# Nanobody design against a YCII-related protein

The target is a YCII-related domain-containing protein from Chloroflexota.

Target sequence: MEFDRYFVVLLKKGPVWTPESSHELDTLQESHQAHIQKMADTGKMAIAGPLDAHTNPDLRGINIYYYDAFTSLEELKELVEQDPMIRIGRLTADYLTWYVPKGANFAR

Starting nanobody, numbered sequentially along the chain: QVQLVESGGGLVQAGGSLRLSCAASGYTLSIKAAGWYRQAPGKERELVAGISGSERDTYYADSVKGRFTISRDNAKNTVYLQMNSLKPEDTAVYYCAALLTGISSSTYWGQGTQVTVSS

Computed backbone of the complex, before any changes:
């Protein structure tokens, strides 16, 4: 069986996470959204979205990138970790390679 | 095996100062990012301050801005919380949370240090 590959960025709560609101955190949220949009605008991101986690409440989102859009995982990490939320530690990321059987799709 | 160890808590009069320290126990991996939380009796735990590895990206809760300063000493692999102009409302157990370089993306927590501010 042959597979397409994707990088998966699993976003989680980090050590500077809070459910509280503030002007500073709202500004940070806006910067985070702008960074995600910038990554999407490169054409290197396949899909991104927040999670509603039922068993591990630390999980916040999943962003999926085309594997061959990067020369290495390190290139992806360098770009992802420019996100202001990741820089401050409000979010943290796990990195995975996702193997998807060729011909699979999400169509219903 | 990885533990964060808080120190510097204690009893202090209102208007006084304390400095809390947070260091990783048992190895030399760097603190990548860290936060200080507090929990008072009957209240939920709240984030007080946060710092990145570069020291320039910081966060403060509105309730402590201008009074508390988070900092780090990369040579000692230690994060500090300088608490000035302490109020009785600052009484809580203070916890350090951190990401460490070279390990998983999991947050590590300390056991907490008590800060008591008397009127």
């Amino acid at each position: 069986m042959e597979f397409d590959r994707y990088f998966v960025v699993l976003l989680k709560k980090g050590p500077v996470w809070t459910p509280e609101s503030s002007h500073e955190l709202d500004t940070l949220q806006e910067s985070h959204q702008a960074h995600i949009q910038k990554m999407a605008d490169t054409g290197k991101m396949a899909i991104a979205g927040p999670l509603d986690a039922h068993t591990n409440p630390d999980l916040r989102g999943i962003n999926i990138y085309y594997y061959d859009a990067f020369t290495s995982l390190e290139e992806l990490k360098e770009l992802v970790e420019q996100d202001p939320m990741i820089r401050i530690g409000r979010l943290t990321a796990d990195y995975l390679t996702w193997y998807v059987p060729k011909g699979a799709n999400f169509a219903r | 095996q990885v533990q964060l160890v808080e120190s510097g808590g204690g009893l202090v009069q209102a208007g006084g100062s304390l400095r809390l320290s947070c260091a990783a126990s048992g190895y030399t991996l760097s603190i990548k990012a860290a936060g200080w939380y507090r929990q008072a009796p009957g209240k939920e735990r709240e984030l007080v301050a946060g710092i990145s590895g570069s020291e320039r990206d910081t966060y403060y809760a509105d309730s402590v801005k201008g009074r508390f300063t988070i900092s780090r000493d990369n040579a000692k692999n230690t994060v500090y919380l300088q608490m000035n102009s302490l109020k009785p409302e600052d009484t809580a157990v203070y916890y350090c949370a951190a990401l460490l370089t070279g390990i998983s993306s999991s947050t590590y927590w300390g056991q907490g240090t008590q800060v008591t501010v008397s009127s």

All structures and binding outcomes here are computed predictions, untested by experiment.

## The Arg87 and Pro15 contacts

Round 1 makes the swap D57L, and predicted affinity decreases. In the starting design, CDR2 residue Asp57 forms a salt bridge with the target's Arg87. Leucine cannot pair with that charge, which may explain why the variant cannot be docked reliably.

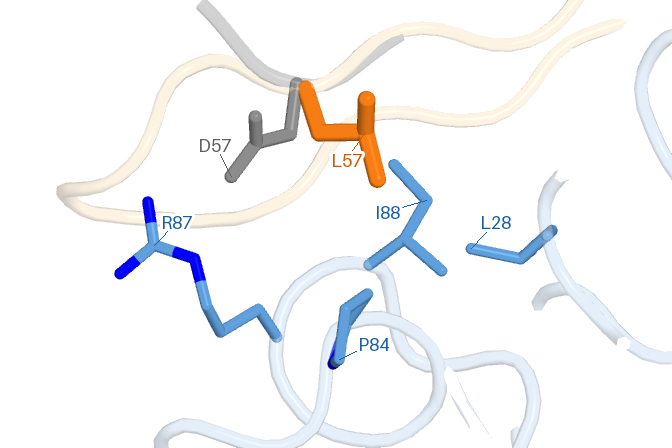
D57L laid onto the earlier pose near target Arg87 and Ile88, with the old side chain gray, the new one orange and target residues blue. The close-ups each come from a single predicted structure, whose polar contacts are dashed; a bond that most other predictions lack is treated as absent in the text.

Round 2 tries A34Y in CDR1, and the predicted effect is negative. Ala34 only grazes the target's Val16, and with tyrosine the binding mode becomes uncertain. There is probably too little room for a ring.

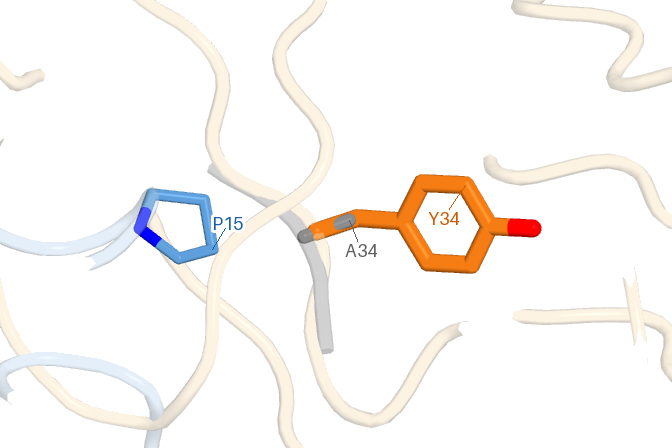
A34Y laid onto the earlier pose, with target Pro15.

With A98Y in round 3, predicted affinity decreases. Ala98, in CDR3, lightly touches the target's Pro15, and the tyrosine variant has no dependable placement. The extra bulk may disturb the binder's surface around the proline.

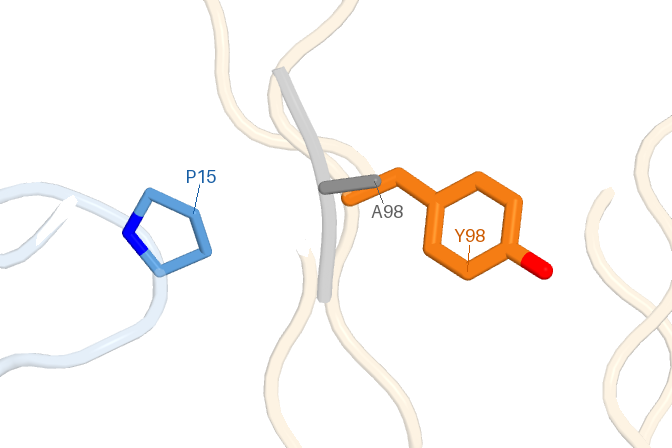
A98Y with target Pro15.

Round 4 combines A34T, T58D and T107G, with a negative predicted effect. Binder Ala34 skims target Val16, Thr58 skims Glu24 and Ile88, and Thr107 rests against Pro15. No clear complex emerges. Glycine removes a packing side chain and aspartate adds an acid near Glu24, but the swaps cannot be judged separately.

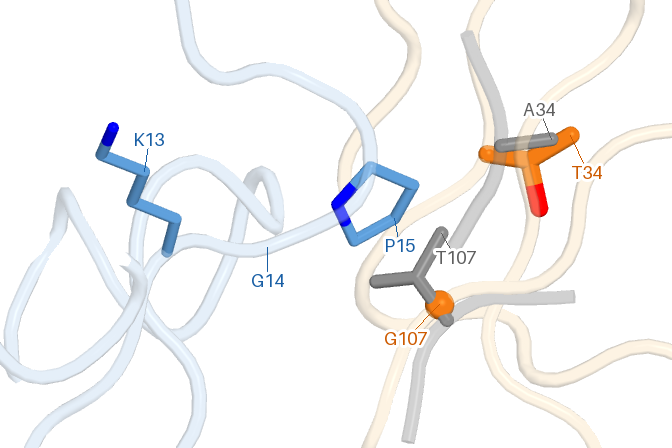
T107G and A34T laid onto the earlier pose, with target Lys13, Gly14 and Pro15.

Round 5 brings G50V, S52D and Y59S to CDR2, and predicted affinity decreases. Gly50 lies just within reach of target Val16 and Ile88, Ser52 sits against Ile88, and Tyr59 covers Leu25. The variant's placement is unreliable. Crowding, a charge beside a hydrophobic residue and the missing ring are all plausible causes.

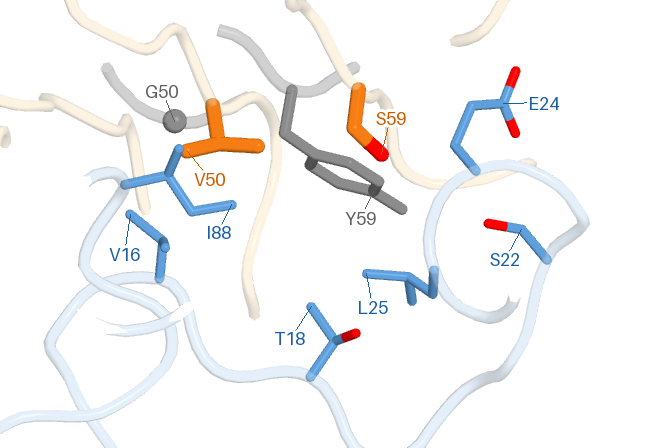
Y59S and G50V with target Val16, Leu25 and Ile88.

For D57T with A97F, in round 6, the predicted effect is negative. Threonine gives up the charge that pairs with target Arg87, while phenylalanine enlarges a CDR3 residue already snug against Pro15. Either could account for the uncertain docking, and the starting design remains the running best.

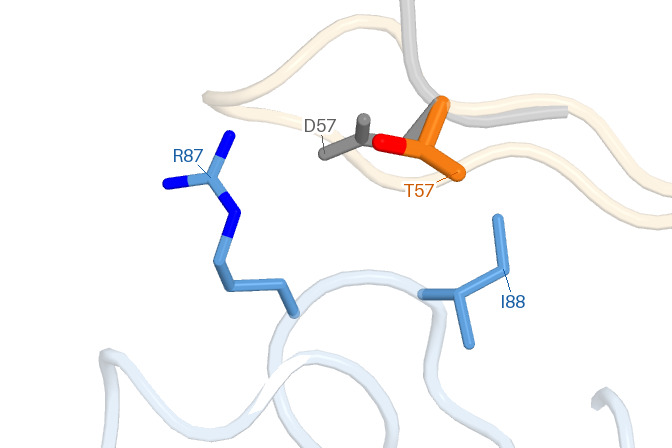
D57T laid onto the earlier pose, with target Arg87 and Ile88.

## CDR3 at Thr92 and CDR2 at Ile88

Round 7 tests L99N in CDR3, and predicted affinity increases. Leu99 lies against target Pro15 and Thr92, whereas asparagine keeps only the Pro15 contact. Meanwhile, binder Ser105 gains a backbone hydrogen bond to Thr92, so the change may let the loop settle closer to the target's strand. This design becomes the running best.

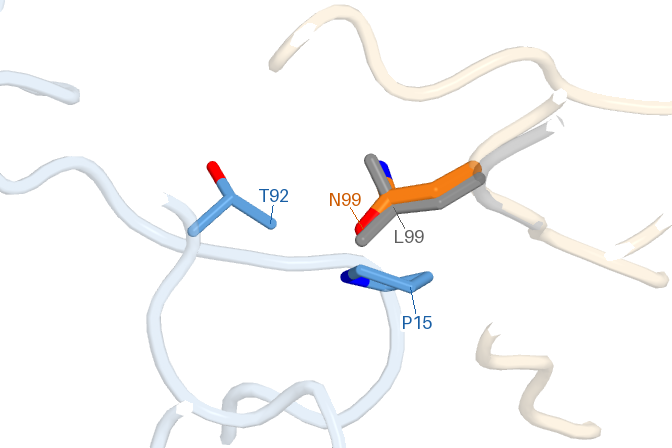
L99N with target Pro15 and Thr92.

Round 8 adds S52E, N99F and S105D, and the predicted effect is strongly negative. In the running best, Ser52 meets target Ile88, Asn99 meets Pro15, and Ser105 hydrogen-bonds to Lys12, Thr92 and Asp94. The variant yields no trustworthy complex. Acids beside Ile88 and Asp94 look unfavorable, as does a large ring at 99, though none is tested alone.

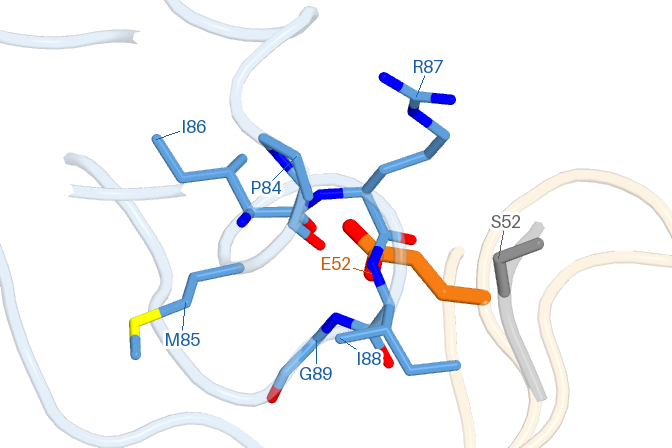
S52E laid onto the earlier pose, with target Ile86, Arg87, Ile88 and Gly89.

In round 9, S52G and I103L together increase predicted affinity greatly. Ser52 leans on target Ile88, while glycine only brushes Arg87 and Ile88. CDR3 position 103 makes no consistent target contact with either side chain. The contacts do not explain the gain, although glycine might let CDR2 fit more comfortably. Both swaps enter the running best.

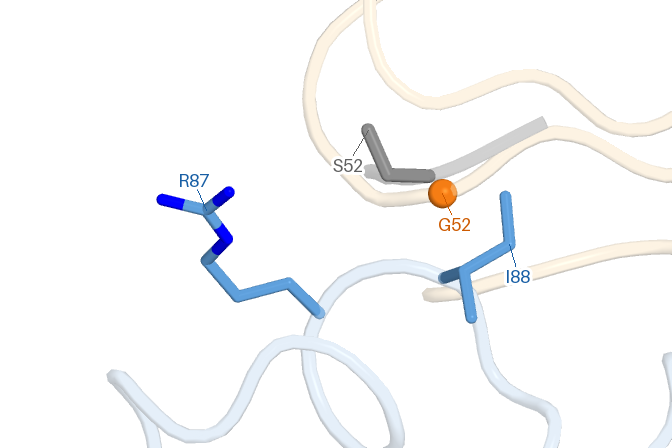
S52G with target Arg87 and Ile88.

## The surface facing Val16 and Leu25

Round 10 pairs I51Y with T58W, and predicted affinity decreases sharply. Both CDR2 positions make only glancing contact with target Ile88, and Ile51 with Val16 too. With the aromatics in place, docking is uncertain, perhaps because their bulk distorts CDR2.

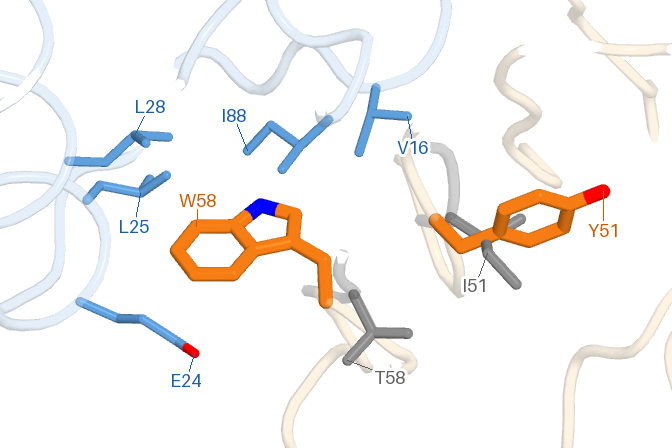
I51Y and T58W with target Val16, Leu25 and Ile88.

G50I, alone in round 11, has a strongly negative predicted effect. Gly50 sits at the edge of contact with target Val16 and Ile88, and the isoleucine variant finds no convincing placement. Although these neighbors are hydrophobic, the space seems too tight for a branched side chain.

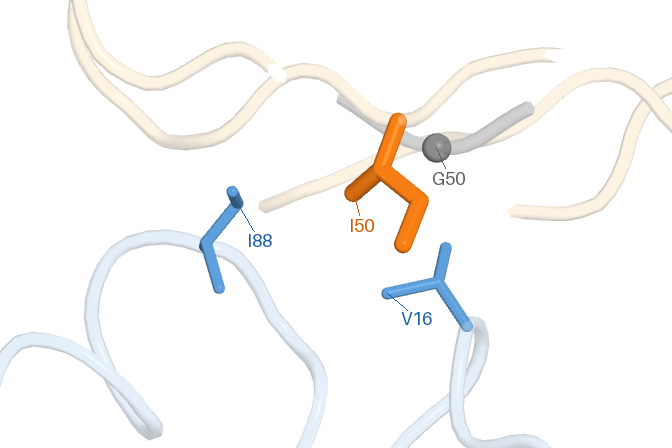
G50I with target Val16 and Ile88.

Round 12 introduces A33H and D57R, and predicted affinity decreases steeply. In CDR1, Ala33 only grazes target Pro15, Ile88 and Gly89; histidine presses against them and hydrogen-bonds to the backbone of Ile86 and Arg87. At 57, however, the salt bridge gives way to a positive charge beside Arg87. Repulsion may outweigh the new contacts, but histidine's own effect is unknown.

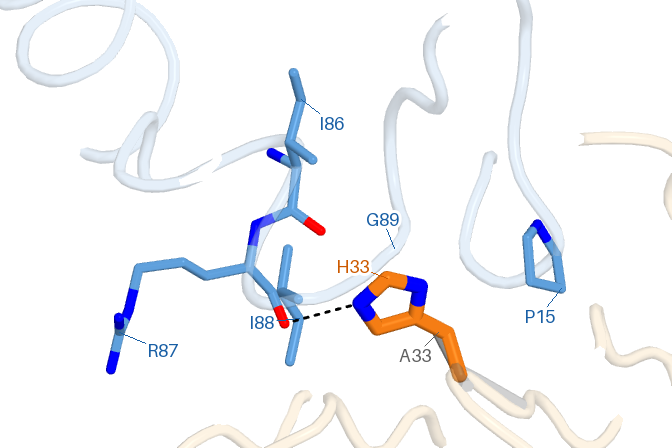
A33H with target Pro15, Ile86, Arg87, Ile88 and Gly89.

Round 13 combines G50A, Y59F and T107L, for a large negative predicted effect. The swaps add a methyl near target Val16 and Ile88, remove the hydroxyl from the ring lying on Glu24 and Leu25, and lengthen a side chain on Pro15. The binding mode is unresolved. Crowding at 50 would fit the earlier rounds, though the other swaps may contribute.

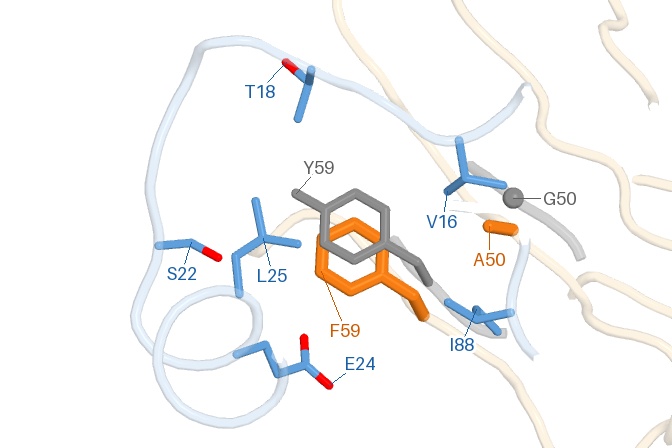
Y59F and G50A with target Val16, Glu24, Leu25 and Ile88.

With Y59N and N99S in round 14, predicted affinity decreases markedly. Tyr59 covers target Glu24 and Leu25, whereas asparagine leaves them and just reaches Val16. Ser99 keeps the Pro15 contact. An unfavorable approach of binder Glu46 to target Glu20 also disappears, so the lost aromatic packing is the likeliest cost.

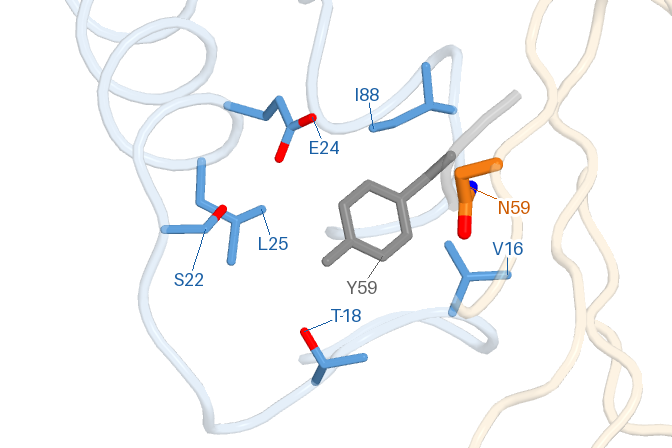
Y59N with target Val16, Glu24 and Leu25.

## The Asp94 strand and the Arg87 helix

Round 15 tries S105G, and the predicted effect is about neutral. Glycine loses serine's side-chain hydrogen bonds to target Lys12 and Asp94, along with its packing. It keeps the backbone bond to Asp94 and makes one to Thr92, while binder Asn99 picks up contact with Thr92. The backbone may do much of the work here. The running best retains serine.

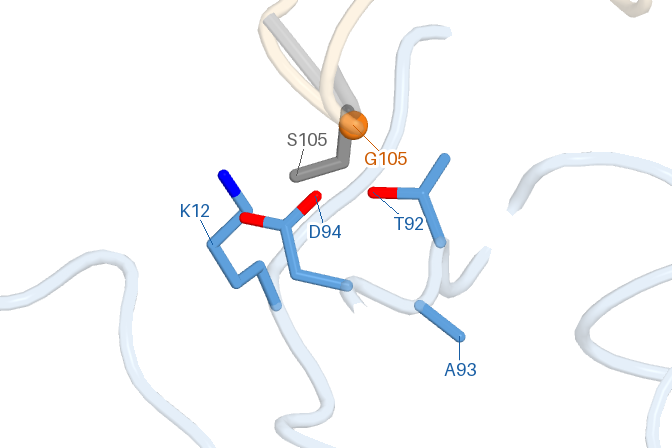
S105G with target Lys12, Thr92, Ala93 and Asp94.

Round 16 makes A33T, G53V and T107V, and predicted affinity increases. Thr33 rests on target Ile88 and Gly89, which alanine only skimmed. In CDR2, Val53 turns a faint contact with Arg87 into packing and a hydrogen bond between backbones. Val107 extends the Pro15 contact to Gly14, and binder Asn99 now meets Thr92. These compact, branched side chains appear to improve the fit, though their shares are unknown. All three join the running best.

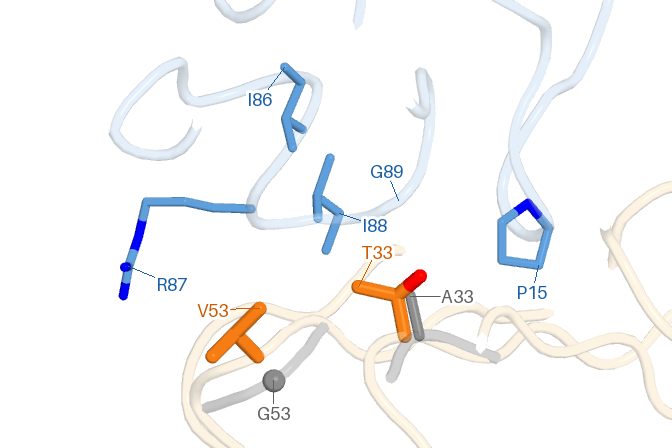
A33T and G53V with target Arg87, Ile88 and Gly89.

S54T, in round 17, leaves predicted affinity essentially unchanged. Serine and threonine at this CDR2 position both only brush target Arg87, so the added methyl seems to find little to do. The swap is not kept.

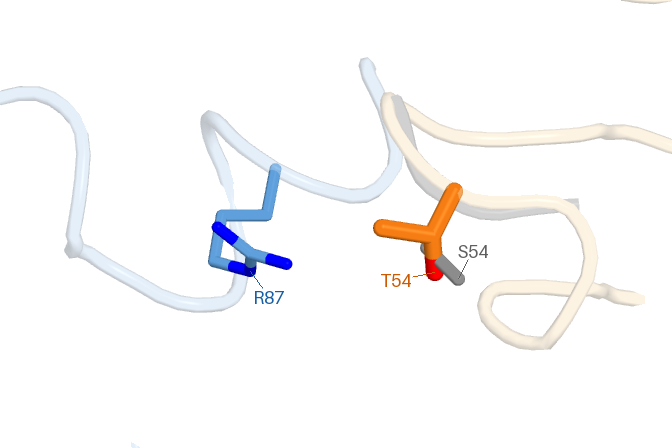
S54T with target Arg87.

Round 18 combines T28G, E55A and D57L, and the predicted effect is negative. Binder positions 28 and 55 have no lasting target contact before or after. Leu57 lies against target Arg87, and binder Tyr59 gains contact with Val16, but the salt bridge is gone. As in round 1, hydrophobic bulk seems a poor substitute for the charge, though the other swaps could act indirectly.

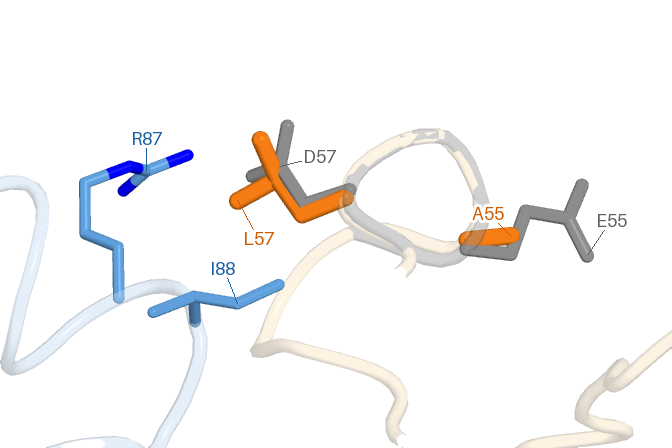
D57L and E55A with target Arg87 and Ile88.

## The final interface

The best design overall comes from round 16 and carries A33T, S52G, G53V, L99N, I103L and T107V. Its interface is modelled with confidence, and its predicted affinity is far higher than at the start.

Final sequence: QVQLVESGGGLVQAGGSLRLSCAASGYTLSIKTAGWYRQAPGKERELVAGIGVSERDTYYADSVKGRFTISRDNAKNTVYLQMNSLKPEDTAVYYCAANLTGLSSSVYWGQGTQVTVSS

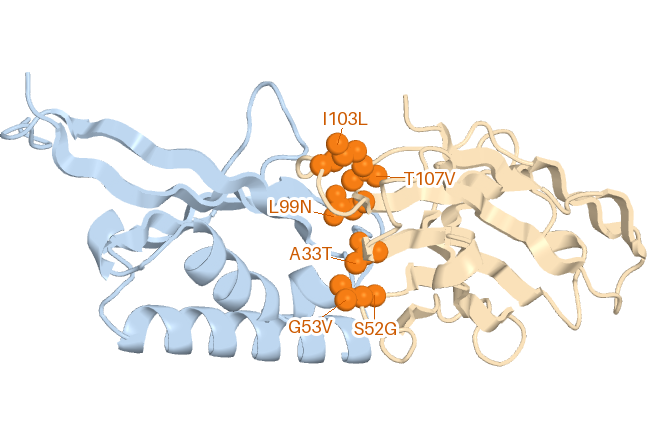
The final complex, with the target pale blue, the binder pale orange and side chains that differ from the start as orange spheres.

The predictions favor a close fit around the target's loop from Gly14 to Thr18. Binder Tyr37 hydrogen-bonds to its backbone, Leu47 covers Val16 and Thr18, and compact Ala97, Asn99 and Val107 gather around Pro15. Nearby, position 105 bonds to the backbone of the strand at Thr92 and Asp94, and can be serine or glycine.

Against target Arg87, Ile88 and Gly89, the favored combination is Thr33, Gly52 and Val53, with an acid at 57 to pair with the arginine. Tyr59 supplies a ring for Glu24 and Leu25. Binder Lys32 and Lys65 form salt bridges with Glu81 and Glu24, although neither lysine is varied.

The predictions argue against enlarging Gly50, putting tyrosine at 34 or 98, and removing the charge at 57. On the weaker evidence of combined swaps, they also disfavor acids at 52, aromatics at 51, 58, 97 or 99, and replacing Tyr59.